# Designing a minibinder against endoribonuclease YbeY

The target was endoribonuclease YbeY from Alphaproteobacteria.

Target sequence: MTARNKLRIDISIQCDEWKKALPGLRDLARRAVRASLKHFETGNESEISIVFADDDFIRDLNKRYRGKDKPTNVLSFPQDGGHSLGDVVLAFETIKRESKDQKKKLKDHTAHMLAHGTLHLMGMDHENNTKAEEMESLEILILKGLGVKNPYETK

Starting binder: RRRDDDDETEAEREYYKRQLEFVRAAAVEANRVSKLSPDDDEGLKEILKEFKDLAKEYEIDPEDAEIMDAIMQMYVKKYEKRKAEAAKKKQ

This is the structural model for those sequences.
Amino acid sequence: MTARNKLRIDISIQCDEWKKALPGLRDLARRAVRASLKHFETGNESEISIVFADDDFIRDLNKRYRGKDKPTNVLSFPQDGGHSLGDVVLAFETIKRESKDQKKKLKDHTAHMLAHGTLHLMGMDHENNTKAEEMESLEILILKGLGVKNPYETK
Amino acid sequence: RRRDDDDETEAEREYYKRQLEFVRAAAVEANRVSKLSPDDDEGLKEILKEFKDLAKEYEIDPEDAEIMDAIMQMYVKKYEKRKAEAAKKKQ
């Protein structure tokens, strides 16, 4: 008998700009999601969906489901019940612009957004200062394990 | 280095759950630093003493404890900035 947890990570790449910019994107997504989920109970079989999209796609989602007609870097849609943990949707143009503005490698900023979105699926938030510090601290530990420098340090 | 996702042991799973609880406790201490009055050095010393004990209490690997200490030092640096700015205004 094996007492093991199975995780399926469904990855949809909806625009070629993601593939062009990050050839190792699928491996990055799997590593970041698994590193994030280590801290949580996920049941015997779990599924998570990662969608690498663009600003237009995420803007429509943000308007439809959050009432905000603007793009954002990442959105998380937790699933209620079943084996699915939910969906994490990433916007290429916003994430790329942020990485340039913050002087970070696109790969590193993408890893951070993957961890951030996954932690949201698991019920973490930043509604107050303590929750924000909790989430950010866990992100730093996760990202260190992925070889990514602390994203909250000032350059 | 890459292995089946089912290679994780019970001890490893328990550690990562403890690590999350440690992070939660450390976040409470970091929030206390953020709320300190700018000239409350004694309050800061008390918080840092309690923070240092957390890694031992939660049985956290030294490498992870060092990361959390570095995170706390970011909040200490912000405190020192507030202290310096307040001192300029009070001449």

All structures and outcomes here were computed, and none was measured in an experiment.

## Helix 1 and its neighbors on helix 3

In trial 1, the binder replacements D5->Y + D6->N + L20->N + V23->E sent computed binding sharply down, leaving no reliable pose. L20 had rested on target H39 and F40, and V23 on target E134, S137 and L138. Putting polar groups on this partly hydrophobic surface, including an acid beside E134, was probably costly.

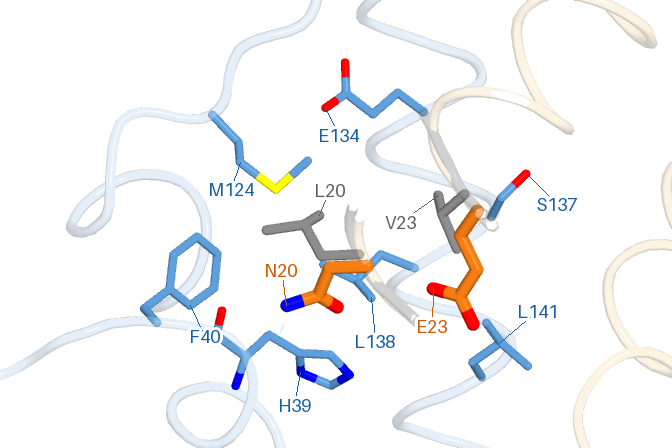
V23->E and L20->N near target H39, F40, E134 and L138, laid onto the earlier pose, with old side chains gray, new ones orange and target residues blue. The close-ups each come from a single predicted structure, whose polar contacts are dashed; the text follows the consensus of the predictions, so the two can differ.

Trial 2, Q19->A + N31->E + I71->T + Y75->S, was predicted to weaken binding. A19 lost the hydrogen bond to target H39, T71 left target S137 and I140 for E133, and S75 made no lasting contact. E31 kept only a hydrogen bond to target T130. The smaller side chains may have left too little surface covered.

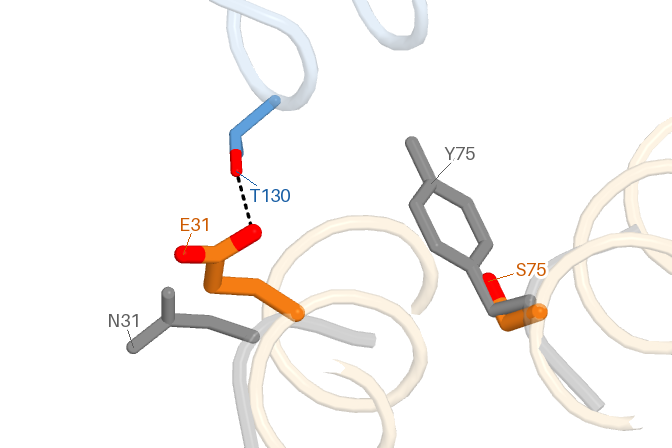
N31->E and Y75->S, shown with target T130.

With D5->N + D6->G + Y16->D in trial 3, computed binding fell steeply, and the binder could not be placed with confidence. Y16 had lain against target K38 and H39. Loss of the ring alone is an uncertain explanation, since the helix-disfavoring glycine arrived with it.

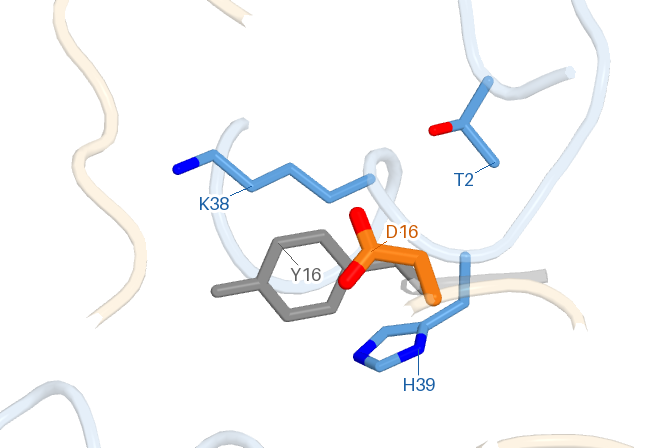
Y16->D beside target K38 and H39.

Trial 4 combined D5->S + R13->Y + V23->Y + R24->A and was predicted to weaken binding greatly. No dependable complex emerged. Tyrosine may have been too large for the space V23 filled, while alanine removed the long side chain that had touched target E134.

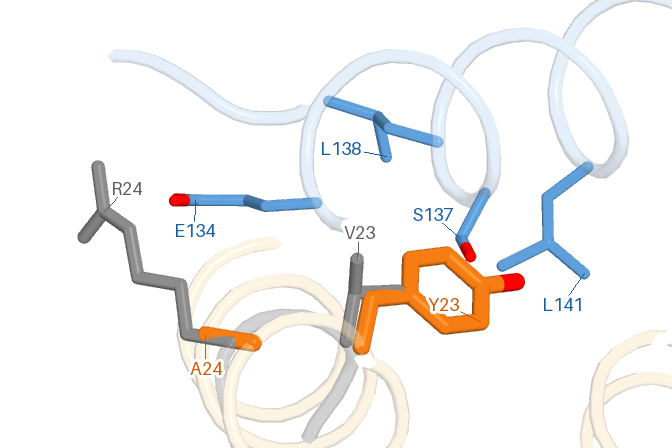
V23->Y and R24->A on the earlier pose, near target E134, S137 and L138.

Computed binding also dropped sharply in trial 5, Q19->E + A27->H + A30->K + N31->K, without a credible pose. A27 had sat against target E133 and E134, and N31 had hydrogen-bonded to target T130 and E133. Lysines might seem suited to this acidic stretch, but crowding at position 27 or lost hydrogen bonds could have outweighed any attraction.

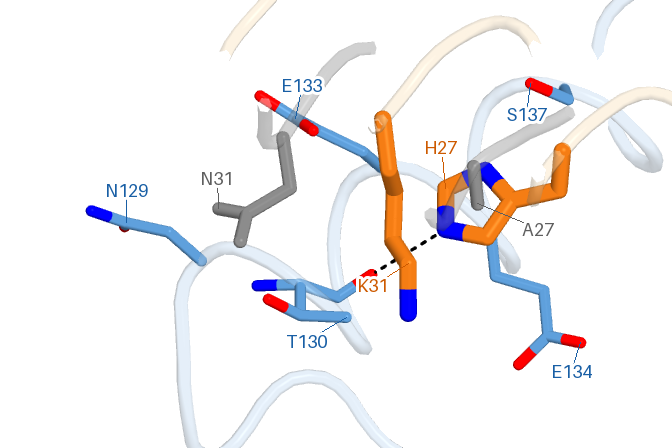
A27->H and N31->K near target T130, E133 and E134.

In trial 6, R24->F + E63->R was predicted to weaken binding severely, and the pose became uncertain. Phenylalanine removed a positive charge beside target E134, while arginine added one near target K144, which E63 had only grazed. Either could have spoiled the charge match.

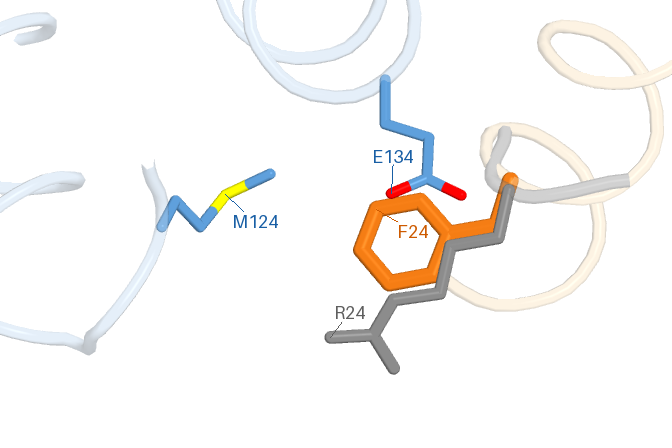
R24->F beside target M124 and E134.

Trial 7, R24->G + A27->T + D64->E + I67->E, drove computed binding far down and gave no trustworthy placement. Glycine and threonine both favor helices less than the residues they replaced, here directly opposite target E134. E67 also put a charge where isoleucine had covered target L141. The starting design remained the running best.

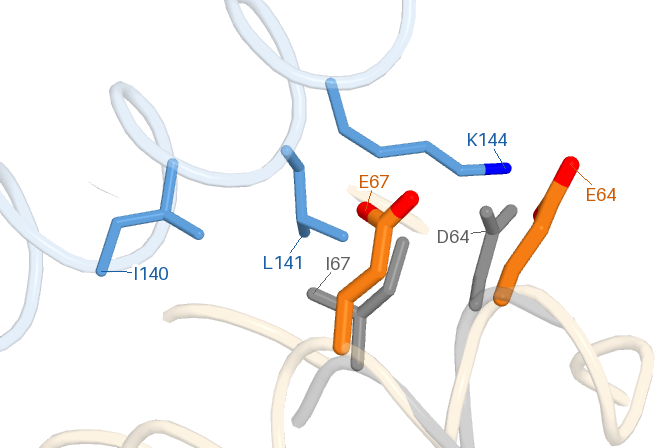
I67->E and D64->E on the earlier pose, near target I140, L141 and K144.

## Around target E133 and L141

In trial 8, Y75->H + A87->E was predicted to strengthen binding, and the variant became the running best. Y75 had simply leaned on target E133, whereas H75 kept that contact and added a hydrogen bond. Binder A30 also settled against E133. Position 87 made no steady contact before or after, so the histidine was the likelier cause, though it was not tested alone.

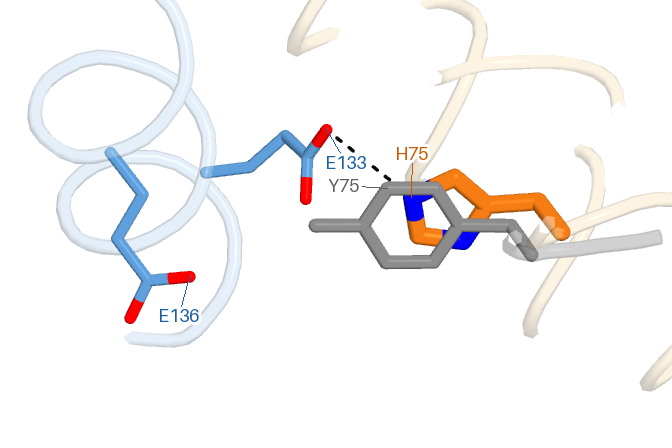
Y75->H beside target E133 and E136.

Y16->N + I67->T, in trial 9, lowered computed binding and was not kept. N16 still touched target K38 but no longer H39, and binder Q19 lost its hydrogen bond to H39 too. T67 stayed on target L141 and hydrogen-bonded to target K144, apparently without making up for the looser hold on H39.

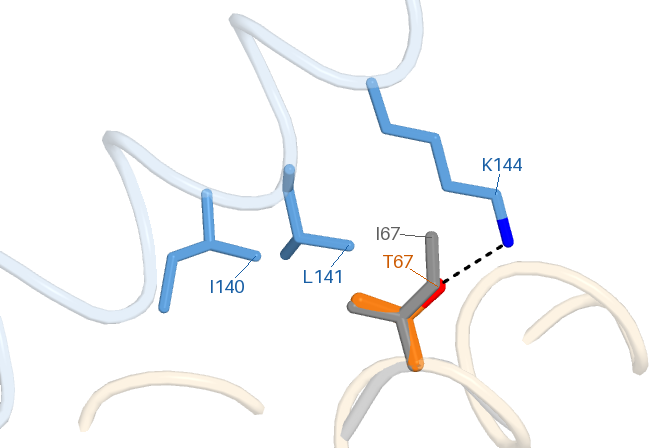
I67->T near target I140, L141 and K144.

Trial 10, V23->Y + A27->L, was predicted to weaken binding greatly. The binder adopted a different pose: position 23 moved from target E134 and L138 to L141, and position 27 from target E133 and E134 to S137. This suggested that the original arrangement had no room for both larger side chains.

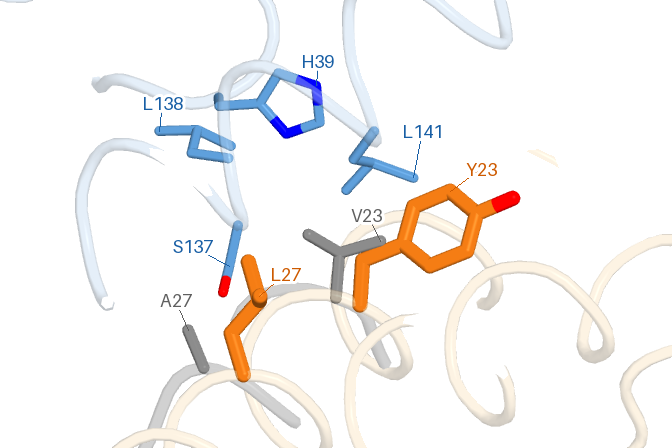
A27->L and V23->Y in the new pose, with the old binder overlaid, near target S137, L138 and L141.

Computed binding went up in trial 11 with A30->L + M74->Q + E85->A, which made the new running best. L30 lay against target E133 as alanine had, perhaps covering more of it. Binder N31 gained packing against target T130, while binder M68 lost touch with target L141. Neither Q74 nor A85 held a steady contact, and the small contact changes did not clearly explain the gain.

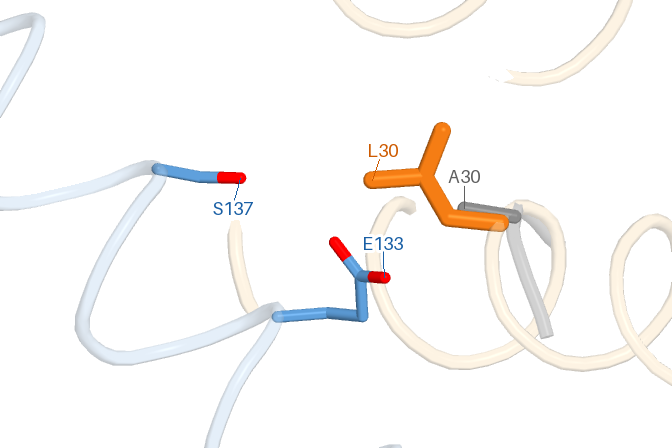
A30->L near target E133 and S137.

## Target H39 and F40

Trial 12 introduced E8->P + L20->V + L30->P + I71->V, and computed binding fell sharply, with no convincing pose. Proline lacks the backbone hydrogen that a helix needs, so two of them probably distorted helix 1. The valines also shortened side chains that had reached target H39 and F40 (position 20) and target S137 and I140 (position 71).

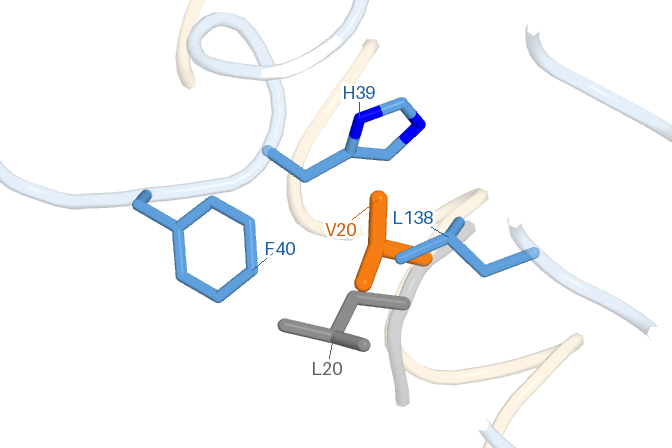
L20->V on the earlier pose, near target H39, F40 and L138.

In trial 13, D7->E + L20->I + L30->A was predicted to weaken binding. I20 kept target H39 and F40 and even reached L138, A30 still touched target E133, and E7 stayed clear of the target. The contacts did not account for the decline, though it fitted a possible preference for leucine at position 20 or 30.

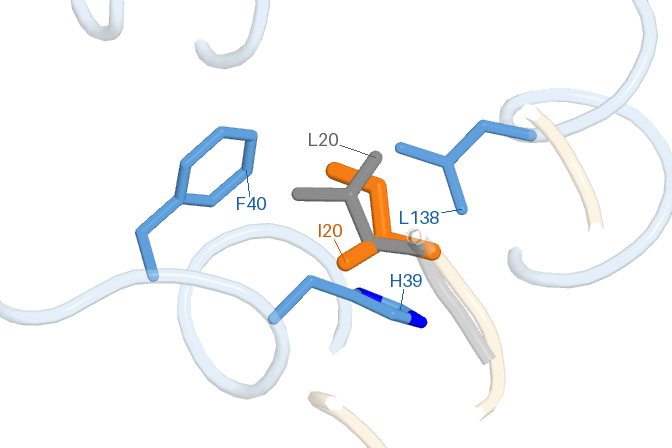
L20->I beside target H39, F40 and L138.

## The two ends of the interface

Trial 14, Y16->N + Q19->L + N31->D + I67->T, raised computed binding and became the running best. D31 hydrogen-bonded to and packed against both target N129 and T130, where asparagine had engaged only T130. Aspartate suits this spot near the start of a target helix, where a negative charge is often favorable. L19 gave up target H39 but kept a hydrophobic contact with target L141, which T67 also touched and binder M68 regained. N16 rested on target K38 and H39 and made a backbone hydrogen bond to H39.

The same replacements at 16 and 67 had lowered computed binding in trial 9. That pointed toward L19, D31 or the combination as the source of the gain, although the replacements from trial 11 were now present too.

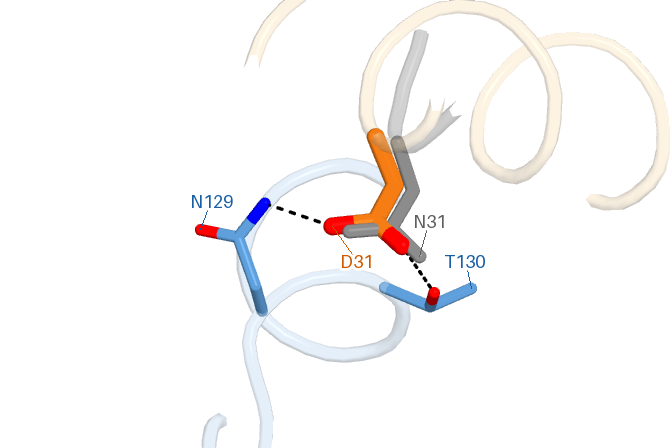
N31->D beside target N129 and T130.

With D5->R + N16->T + R24->N + M68->N in trial 15, computed binding dropped steeply and no reliable complex was found. R24 had formed a salt bridge with target E134, which asparagine cannot do. M68 had covered target S137 and L141, a job poorly suited to a short polar group. Either loss, or the disturbance beside target H39, could have contributed.

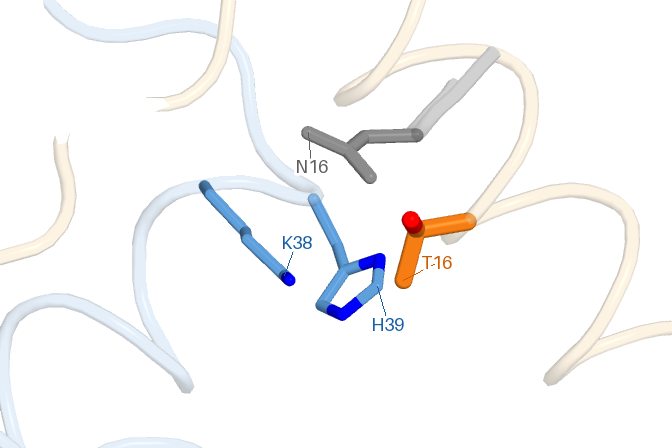
N16->T on the earlier pose, beside target K38 and H39.

Trial 16, D31->Y + D64->Y, was predicted to weaken binding greatly. Y31 merely touched target N129, with the hydrogen bonds to N129 and T130 gone, while Y64 packed against target L141 as aspartate had. Binder L19 and V23 gained contacts, but these apparently could not replace the polar anchor.

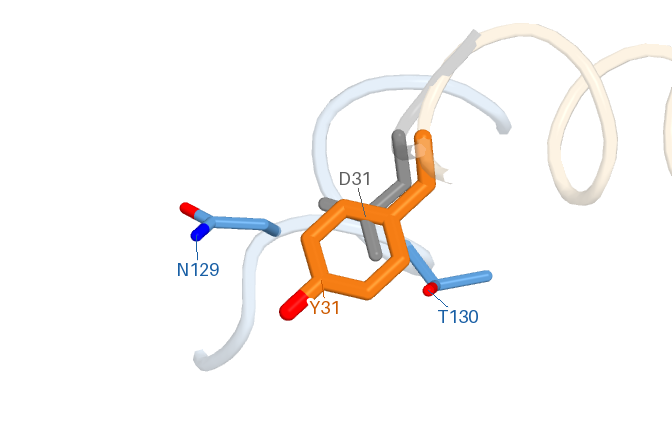
D31->Y beside target N129 and T130.

Computed binding went far down in trial 17 with N16->R + T67->I + H75->Y. R16 still touched target K38 and H39 but lost the backbone hydrogen bond and brought a positive charge next to the lysine. Y75 lost the hydrogen bond to target E133, and binder D31 drew close to that like-charged residue. I67 regained target K144, yet binder L19 slipped off target L141 and L20 off target H39. The cost seemed to be spread across the interface.

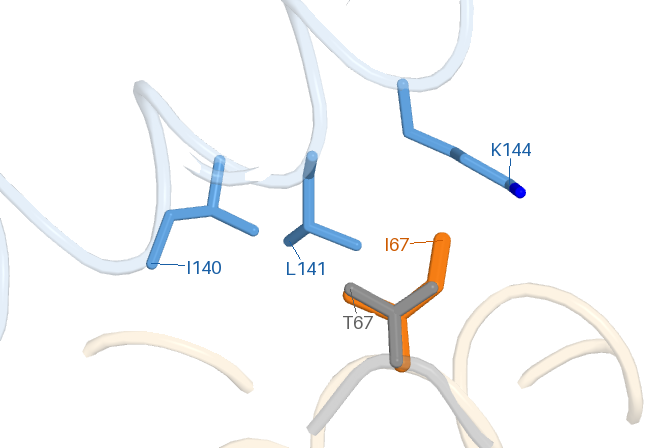
T67->I near target I140, L141 and K144.

In trial 18, N16->T + L19->W + R24->G + T67->M was predicted to weaken binding severely, leaving the pose unresolved. Tryptophan and methionine may have crowded target L141, which both positions had touched, and glycine removed the salt bridge to target E134.

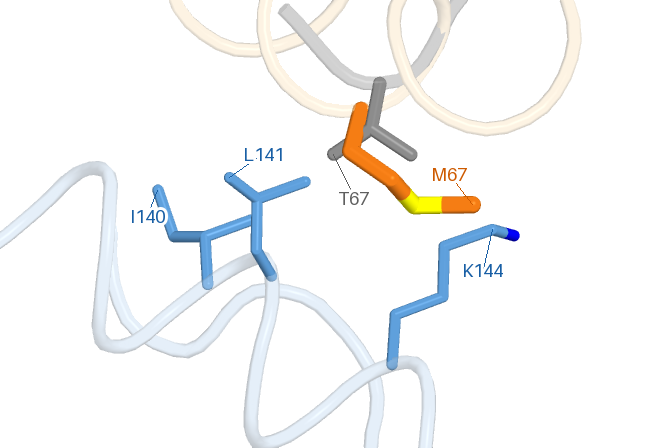
T67->M on the earlier pose, near target I140, L141 and K144.

## What the target wants from a binder

The best design overall came from trial 14 and carried the replacements of trials 8, 11 and 14. Its predicted binding was far stronger than that of the starting design, with a confidently modelled interface.

Final binder: RRRDDDDETEAEREYNKRLLEFVRAAAVELDRVSKLSPDDDEGLKEILKEFKDLAKEYEIDPEDAETMDAIMQQHVKKYEKRKAAAEKKKQ

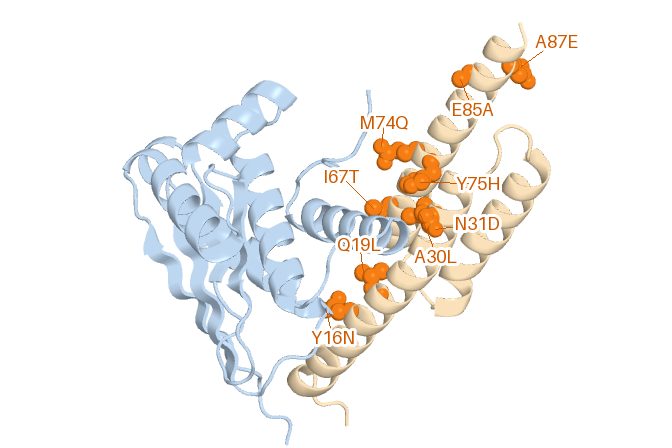
The whole final complex, with the target pale blue, the binder pale orange and side chains that differ from the start as orange spheres.

The predictions favored a hydrophobic center supplied by helices 1 and 3: binder L20 on target H39 and F40, L19 and M68 on target L141, and I71 on target S137 and I140. Binder positions 23 and 27, facing target E134, did best with small valine and alanine, while leucine fitted at 30 against target E133.

Around that center, the predictions favored well-matched polar groups: binder D31 hydrogen-bonding to target N129 and T130, H75 to target E133, and salt bridges from R24 to target E134 and from K17 to target E41. Binder N16 and T67 were favored only in combination with other replacements.

The predictions argued against bulk at binder positions 23, 27 and 31, charge in the hydrophobic center, and proline or glycine in helix 1. Every variant lacking R24 lost a reliable pose. Because replacements always came in groups, these preferences remain inferences rather than isolated effects.